The target was the type II secretion system protein GspG C-terminal domain-containing protein from Oceanidesulfovibrio indonesiensis.

Target sequence: MMQSFVTKLLALGLSLGLIAGNAEDIERFYHEVTAQTLYVVSAMDMRNIGMMLDYEYVRTGRYPDKSRFEDWMRKTFKENQSRELALDVWGTPWEYSTSAKGKTFRLVSAGPDTLHGTDDDLVYTGP

Starting nanobody, numbered sequentially along the chain: QVQLVESGGGLVQSGDSLRLSCTASGRIFGNDFMGWYRQAPGKRRELVADIVGGVFINYADSVKGRFTISRDNTKDTVYLQMNSLKPEDTAVYYCNAYIIKGGESYWGKGTQVTVSS

All structures, and every verdict on whether a substitution helped, hurt or preserved binding, were computed rather than measured.

## Step 1: Three CDRs

Changing the nanobody's Gly30 to Val, Gly53 to Pro and Ile100 to Val made predicted affinity far lower. In the parent, CDR3's Ile100 lay against target Ala43, Met46 and Leu122 and paired its backbone with Val123, while the glycines made little or no contact. The variant could not be placed reliably. A smaller side chain at 100 or stiffer loops could have been responsible.

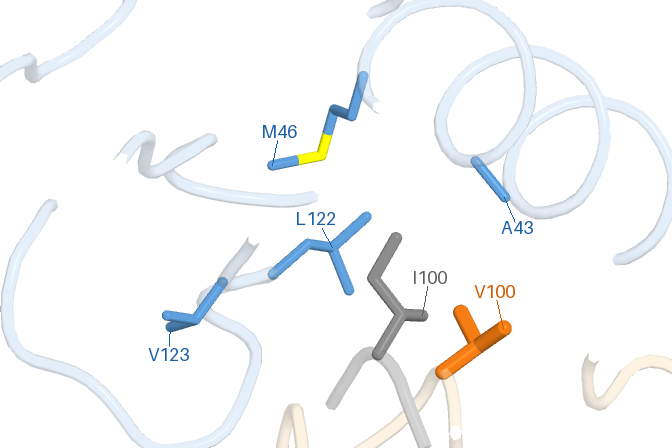
Ile100 to Val, overlaid on the parent's pose near target Ala43, Met46, Leu122 and Val123, with the old side chain gray, the new one orange and target residues blue. Dashes in these pictures mark polar contacts in a single prediction; some don't hold up in repeat predictions, and the text doesn't count them.

## Step 2: Positions 52, 98 and 102

With Val52 to Trp, Tyr98 to Ile and Gly102 to Lys, the nanobody scored far below the parent. Its Tyr98 had rested on target Tyr124 and hydrogen-bonded to the backbone of Val123 and Thr125, which isoleucine's side chain cannot do. The other substitutions added bulk at lightly touching positions. No dependable pose emerged to separate these effects.

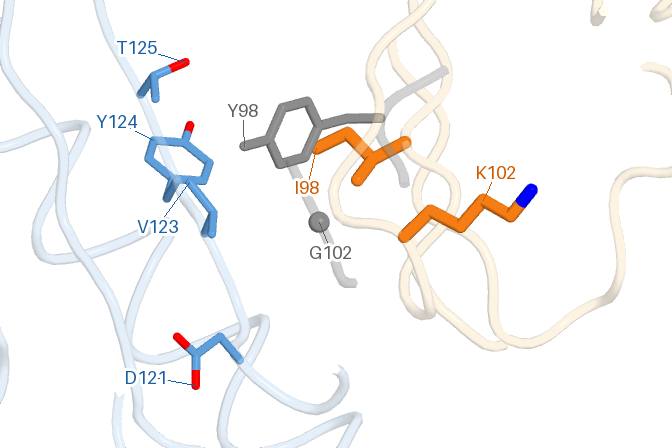
Tyr98 to Ile and Gly102 to Lys, overlaid on the parent's pose beside target Asp121, Val123, Tyr124 and Thr125.

## Step 3: Position 33

Phe33 to Tyr, in CDR1, left the nanobody less likely to bind, by the model. The phenylalanine had lain against Ala43 and Arg47 on a target helix, whereas the variant's placement was uncertain. Since only a hydroxyl was added, this spot may have had little tolerance for a polar group.

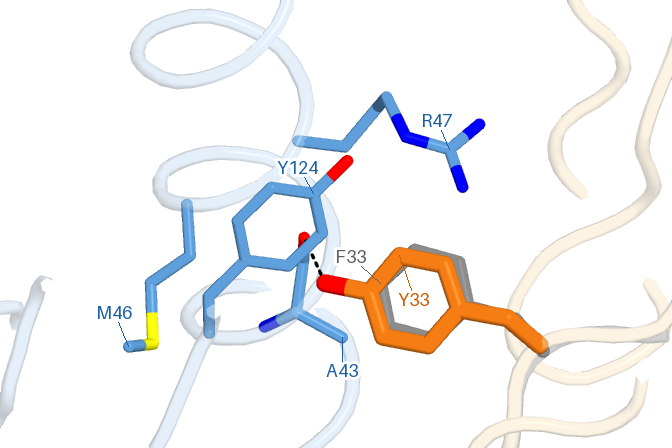
Phe33 to Tyr, with target Ala43, Met46, Arg47 and Tyr124.

## Step 4: Position 56

Replacing CDR2's Phe56 with Leu left predicted affinity about the same. Leucine kept the contacts with target Val40 and Met44 and gave up the one with Met2. Apparently neither the ring nor its longer reach was needed, and the parent was retained.

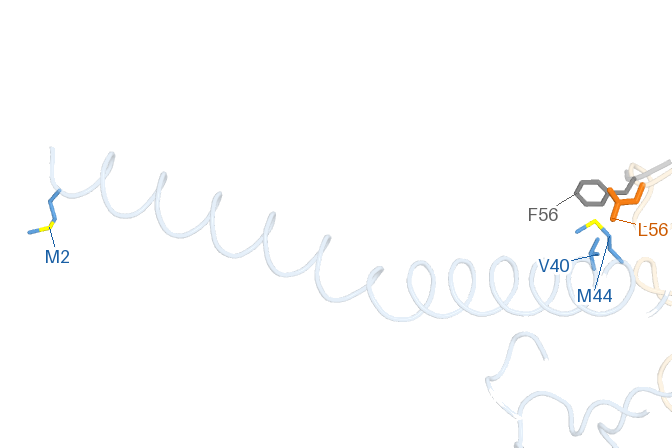
Phe56 to Leu, with target Met2, Val40 and Met44.

## Step 5: Position 53

Gly53 to Tyr, also in CDR2, scored level with the parent. Where glycine had only grazed target Val40, tyrosine settled against Tyr39, Val40 and Ala43. There was room for a ring, but the extra contact brought no computed advantage, and the substitution was not kept.

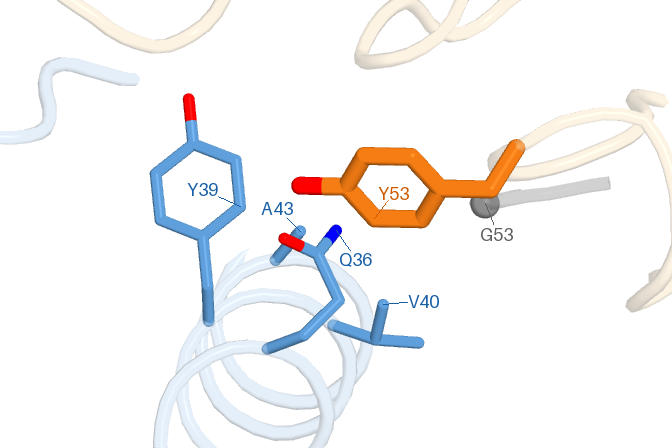
Gly53 to Tyr, with target Gln36, Tyr39, Val40 and Ala43.

## Step 6: Positions 30, 56 and 98

The combination of Gly30 to Arg, Phe56 to Leu and Tyr98 to Leu underperformed in silico, and the model found no convincing pose. Leu56 had been neutral alone, which pointed toward the other two substitutions. Leu98 could not reproduce tyrosine's hydrogen bonds to the target strand, though arginine at the previously noncontacting position 30 might also have mattered.

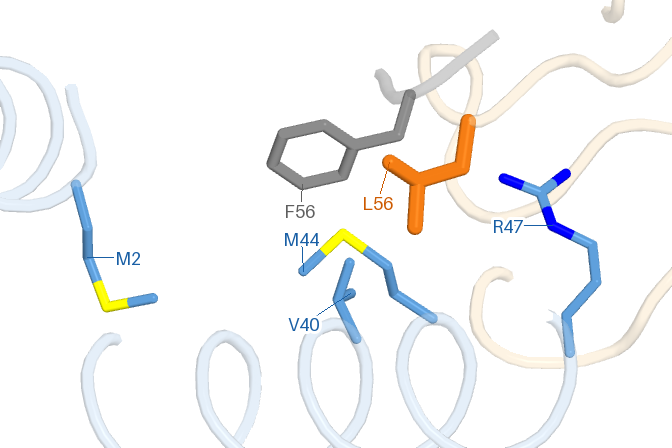
Phe56 to Leu, with target Met2, Val40, Met44 and Arg47.

## Step 7: Positions 52, 56 and 103

When Val52 to Met, Phe56 to Met and Gly103 to Val were made together, the modelled interaction became much weaker. The nanobody's Val52 had brushed target Val40 and Ala43, and its Gly103 had brushed Val123. Larger side chains may have crowded these spots, but without a trustworthy pose that remained a guess.

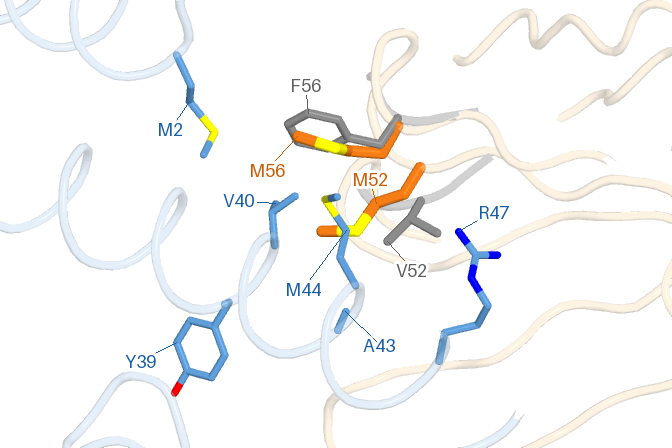
Phe56 to Met and Val52 to Met, overlaid on the parent's pose near target Met2, Tyr39, Val40, Ala43, Met44 and Arg47.

## Step 8: Position 33

Predicted affinity was lower after Phe33 to Gln, and the complex could not be modelled with confidence. A flexible, polar amide was probably a poor replacement for the flat, nonpolar ring that had covered target Ala43 and Arg47.

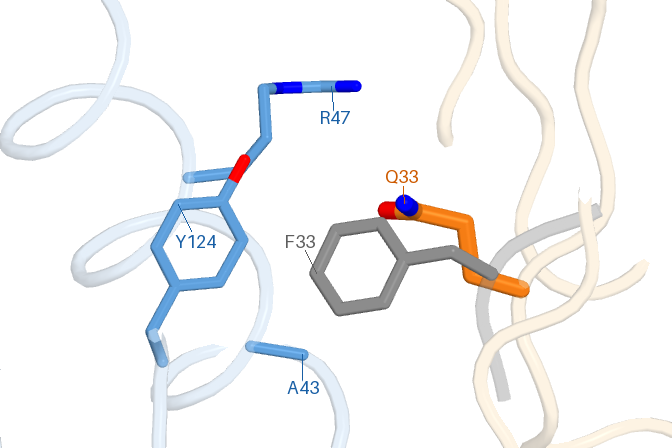
Phe33 to Gln, overlaid on the parent's pose beside target Ala43, Arg47 and Tyr124.

## Step 9: Position 31

Asn31 to Tyr, in CDR1, made the nanobody far more likely to bind, by the model, and this variant became the parent. Asparagine had rested on target Tyr39, yet tyrosine made no consistent contact with the target. The contacts therefore did not explain the gain; an indirect effect on the loop was one possibility.

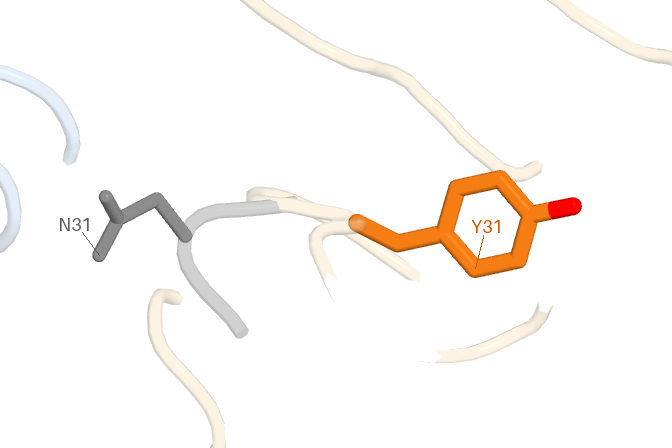
Asn31 to Tyr, with the old binder overlaid on the new pose and no target residue close enough to draw.

## Step 10: Position 33

Phe33 to Lys scored far below the new parent. There the ring touched target Tyr124 as well as Ala43 and Arg47, while the lysine variant had no reliable pose. Lysine presumably brought an unwelcome positive charge near Arg47. Together with the tyrosine and glutamine results, this suggested that the position needed a nonpolar side chain.

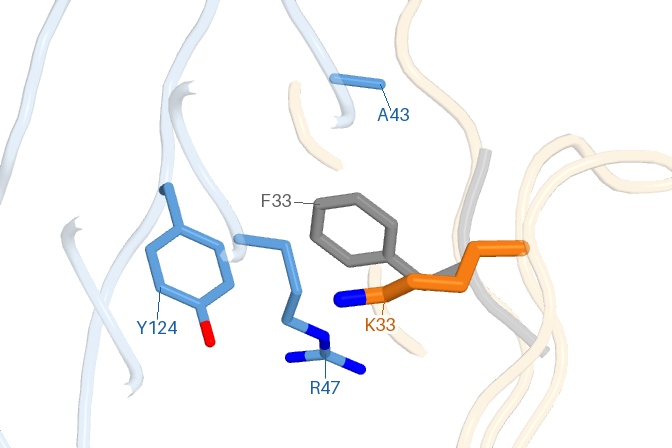
Phe33 to Lys, overlaid on the parent's pose beside target Ala43, Arg47 and Tyr124.

## Step 11: Position 56

The modelled interaction grew stronger with Phe56 to Gly, which was carried forward. By this stage the phenylalanine touched only target Met44. Glycine gave up that contact, and its backbone formed a hydrogen bond to target Arg47. As the neutral leucine had hinted, the ring seemed dispensable, and glycine's flexibility may have let CDR2 sit more favorably.

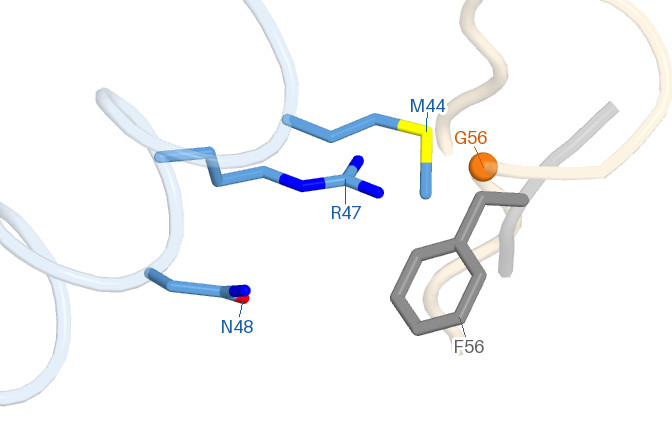
Phe56 to Gly, with target Met44, Arg47 and Asn48.

## Step 12: Positions 30, 31 and 100

A variant carrying Gly30 to Asp, Tyr31 to Phe and Ile100 to Leu outperformed the parent in silico and replaced it. Leu100 kept isoleucine's contacts with target Ala43 and Leu122 and the backbone pairing with Val123, and also reached Met46 and Tyr124. Neither Asp30 nor Phe31 touched the target consistently, although in the parent Gly30 had grazed Val40 and Tyr31 had come to lie on Gln36, Tyr39 and Val40.

Elsewhere, the nanobody's Tyr37 gained a hydrogen bond to target Arg47, its Arg44 met Tyr57, and its Val52 met Ala43. Its Lys101 and Gly102 lost hydrogen bonds to target Tyr39 and Asp121, respectively. Leucine's fuller fit was a plausible contributor, but no substitution could be credited alone.

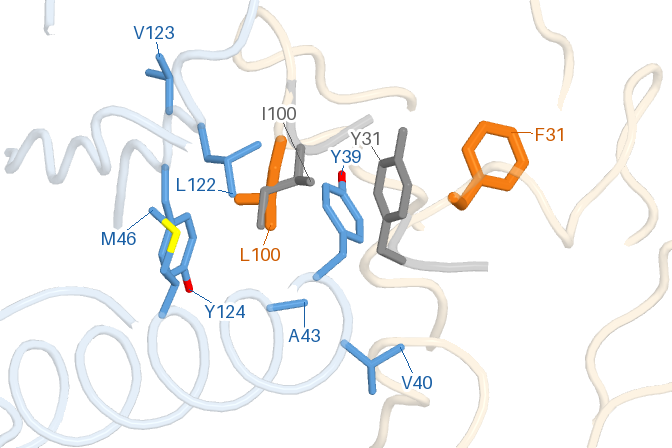
Ile100 to Leu and Tyr31 to Phe, with target Tyr39, Val40, Ala43, Met46, Leu122, Val123 and Tyr124.

## Step 13: Positions 58, 98 and 100

Asn58 to Asp, Tyr98 to Asn and Leu100 to Ile together gave a much lower predicted affinity. Asp58 only skimmed target Met51, on which asparagine had rested. Asn98 lost both of tyrosine's hydrogen bonds and scarcely reached target Tyr124. Ile100 kept the backbone pairing but traded target Met46 and Tyr124 for Tyr39. The loss may have reflected loosening at several places at once.

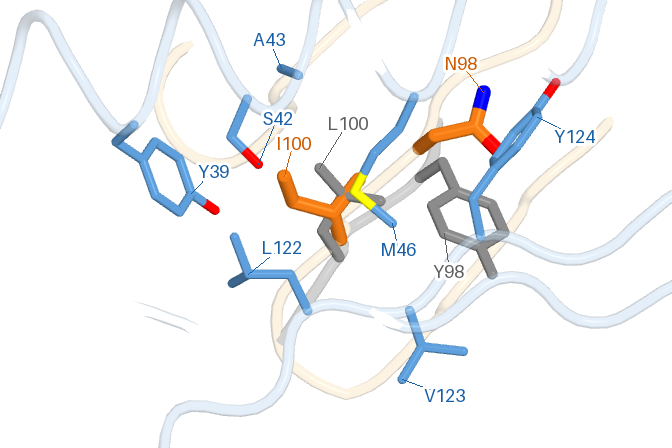
Leu100 to Ile and Tyr98 to Asn, with target Tyr39, Ser42, Ala43, Met46, Leu122, Val123 and Tyr124.

## Step 14: Position 98

On its own, Tyr98 to Arg weakened the modelled interaction. Arginine still lay on target Tyr124 and bonded to the backbone of Thr125, but the bond to Val123 disappeared. At target Arg47, the nanobody's Tyr37 lost its hydrogen bond while Asn58 gained a contact. Tyrosine's rigid ring and hydroxyl seemed to fit the strand better than a flexible, charged chain.

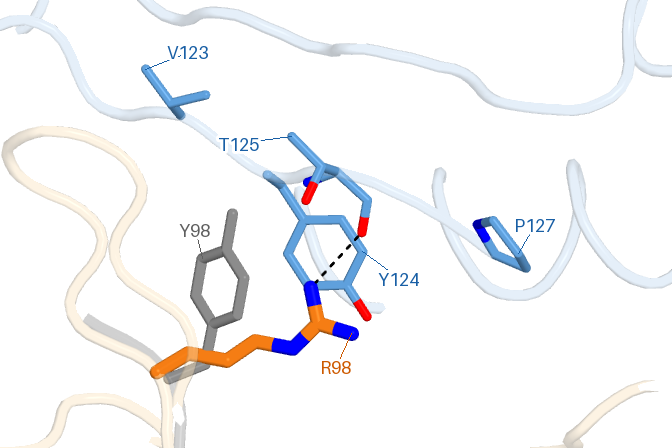
Tyr98 to Arg, with target Val123, Tyr124, Thr125 and Pro127.

## Step 15: Positions 32, 100 and 101

With Asp32 to Asn, Leu100 to Ile and Lys101 to Arg, the nanobody was less likely to bind, by the model. Position 32 stayed out of steady contact, and Ile100 lost target Tyr124. Arg101 engaged more than lysine had, bonding to the backbone of target Asp119 and lying against Asp120 and Leu122.

The nanobody's Phe31 also met target Tyr39 and Val40, and Gly56 regained its bond to Arg47, but the contacts that Tyr37, Arg44 and Val52 had gained in step 12 vanished. The new contacts apparently did not make up for those lost.

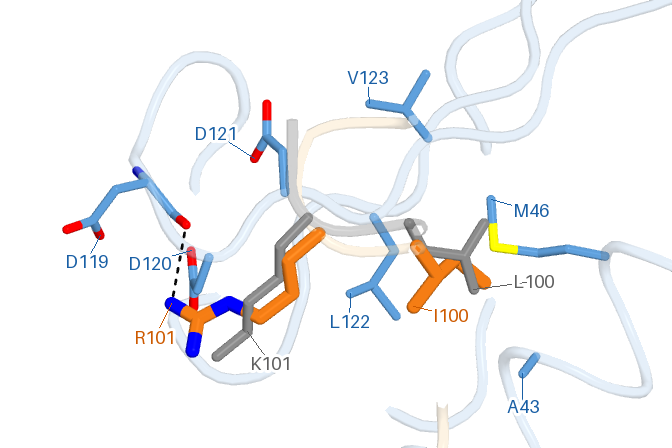
Leu100 to Ile and Lys101 to Arg, with target Ala43, Met46, Asp119, Asp120, Asp121, Leu122 and Val123.

## Step 16: Position 103

Gly103 to Thr, in CDR3, underperformed in silico. Threonine pressed against target Val123, which glycine had only grazed, so lost contact did not explain the result. The loop may have needed glycine's backbone freedom, an idea consistent with the valine-containing variant of step 7.

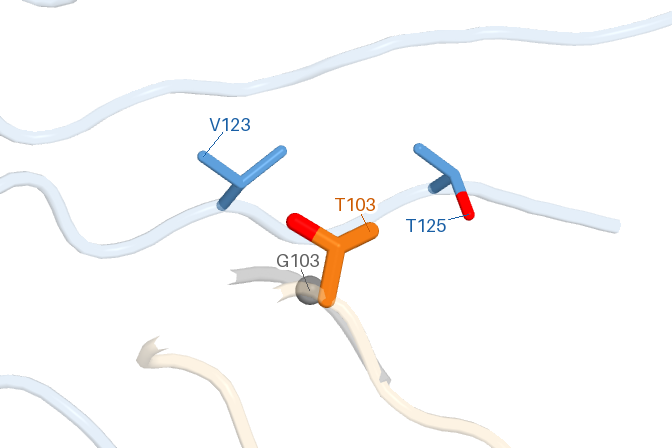
Gly103 to Thr, with target Val123 and Thr125.

## What the predictions favored

The best design came from step 12 and differed from the start by Gly30 to Asp, Asn31 to Phe, Phe56 to Gly and Ile100 to Leu. Its predicted affinity was far higher than the starting nanobody's, and its interface was modelled with confidence.

Final sequence: QVQLVESGGGLVQSGDSLRLSCTASGRIFDFDFMGWYRQAPGKRRELVADIVGGVGINYADSVKGRFTISRDNTKDTVYLQMNSLKPEDTAVYYCNAYILKGGESYWGKGTQVTVSS

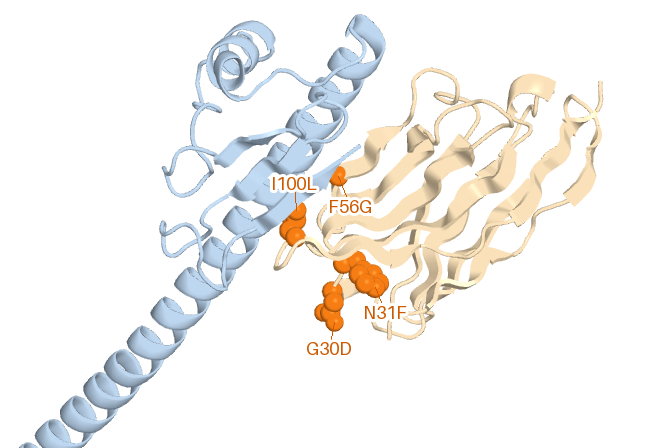
The whole final complex, with the target pale blue, the binder pale orange and side chains that differ from the start as orange spheres.

The predictions favored a binder that gripped both the target's helical face and its strand from Leu122 to Thr125. Three nanobody positions stood out. Position 33 favored nonpolar phenylalanine against target Ala43, Arg47 and Tyr124. Position 98 favored tyrosine, lying on Tyr124 and bonding to the strand's backbone. Position 100 suited a hydrophobic side chain spanning helix and strand while its backbone paired with Val123; leucine looked best, though it was never tested alone.

Around these, the nanobody's Asp50 formed a salt bridge and Tyr37 a hydrogen bond with target Arg47. Its Val52 lay against Ala43, Met44 and Arg47, its Leu47 and Asn58 covered Met51, and its Arg44 rested on Tyr57. The model also preferred glycine at nanobody positions 56 and 103, and an aromatic residue at 31 for reasons the contacts left unclear.

The changes to avoid were polar or charged side chains at 33, replacement of Tyr98 and branched side chains at 103. Extra contact alone, as at positions 53 and 103, did not raise predicted affinity.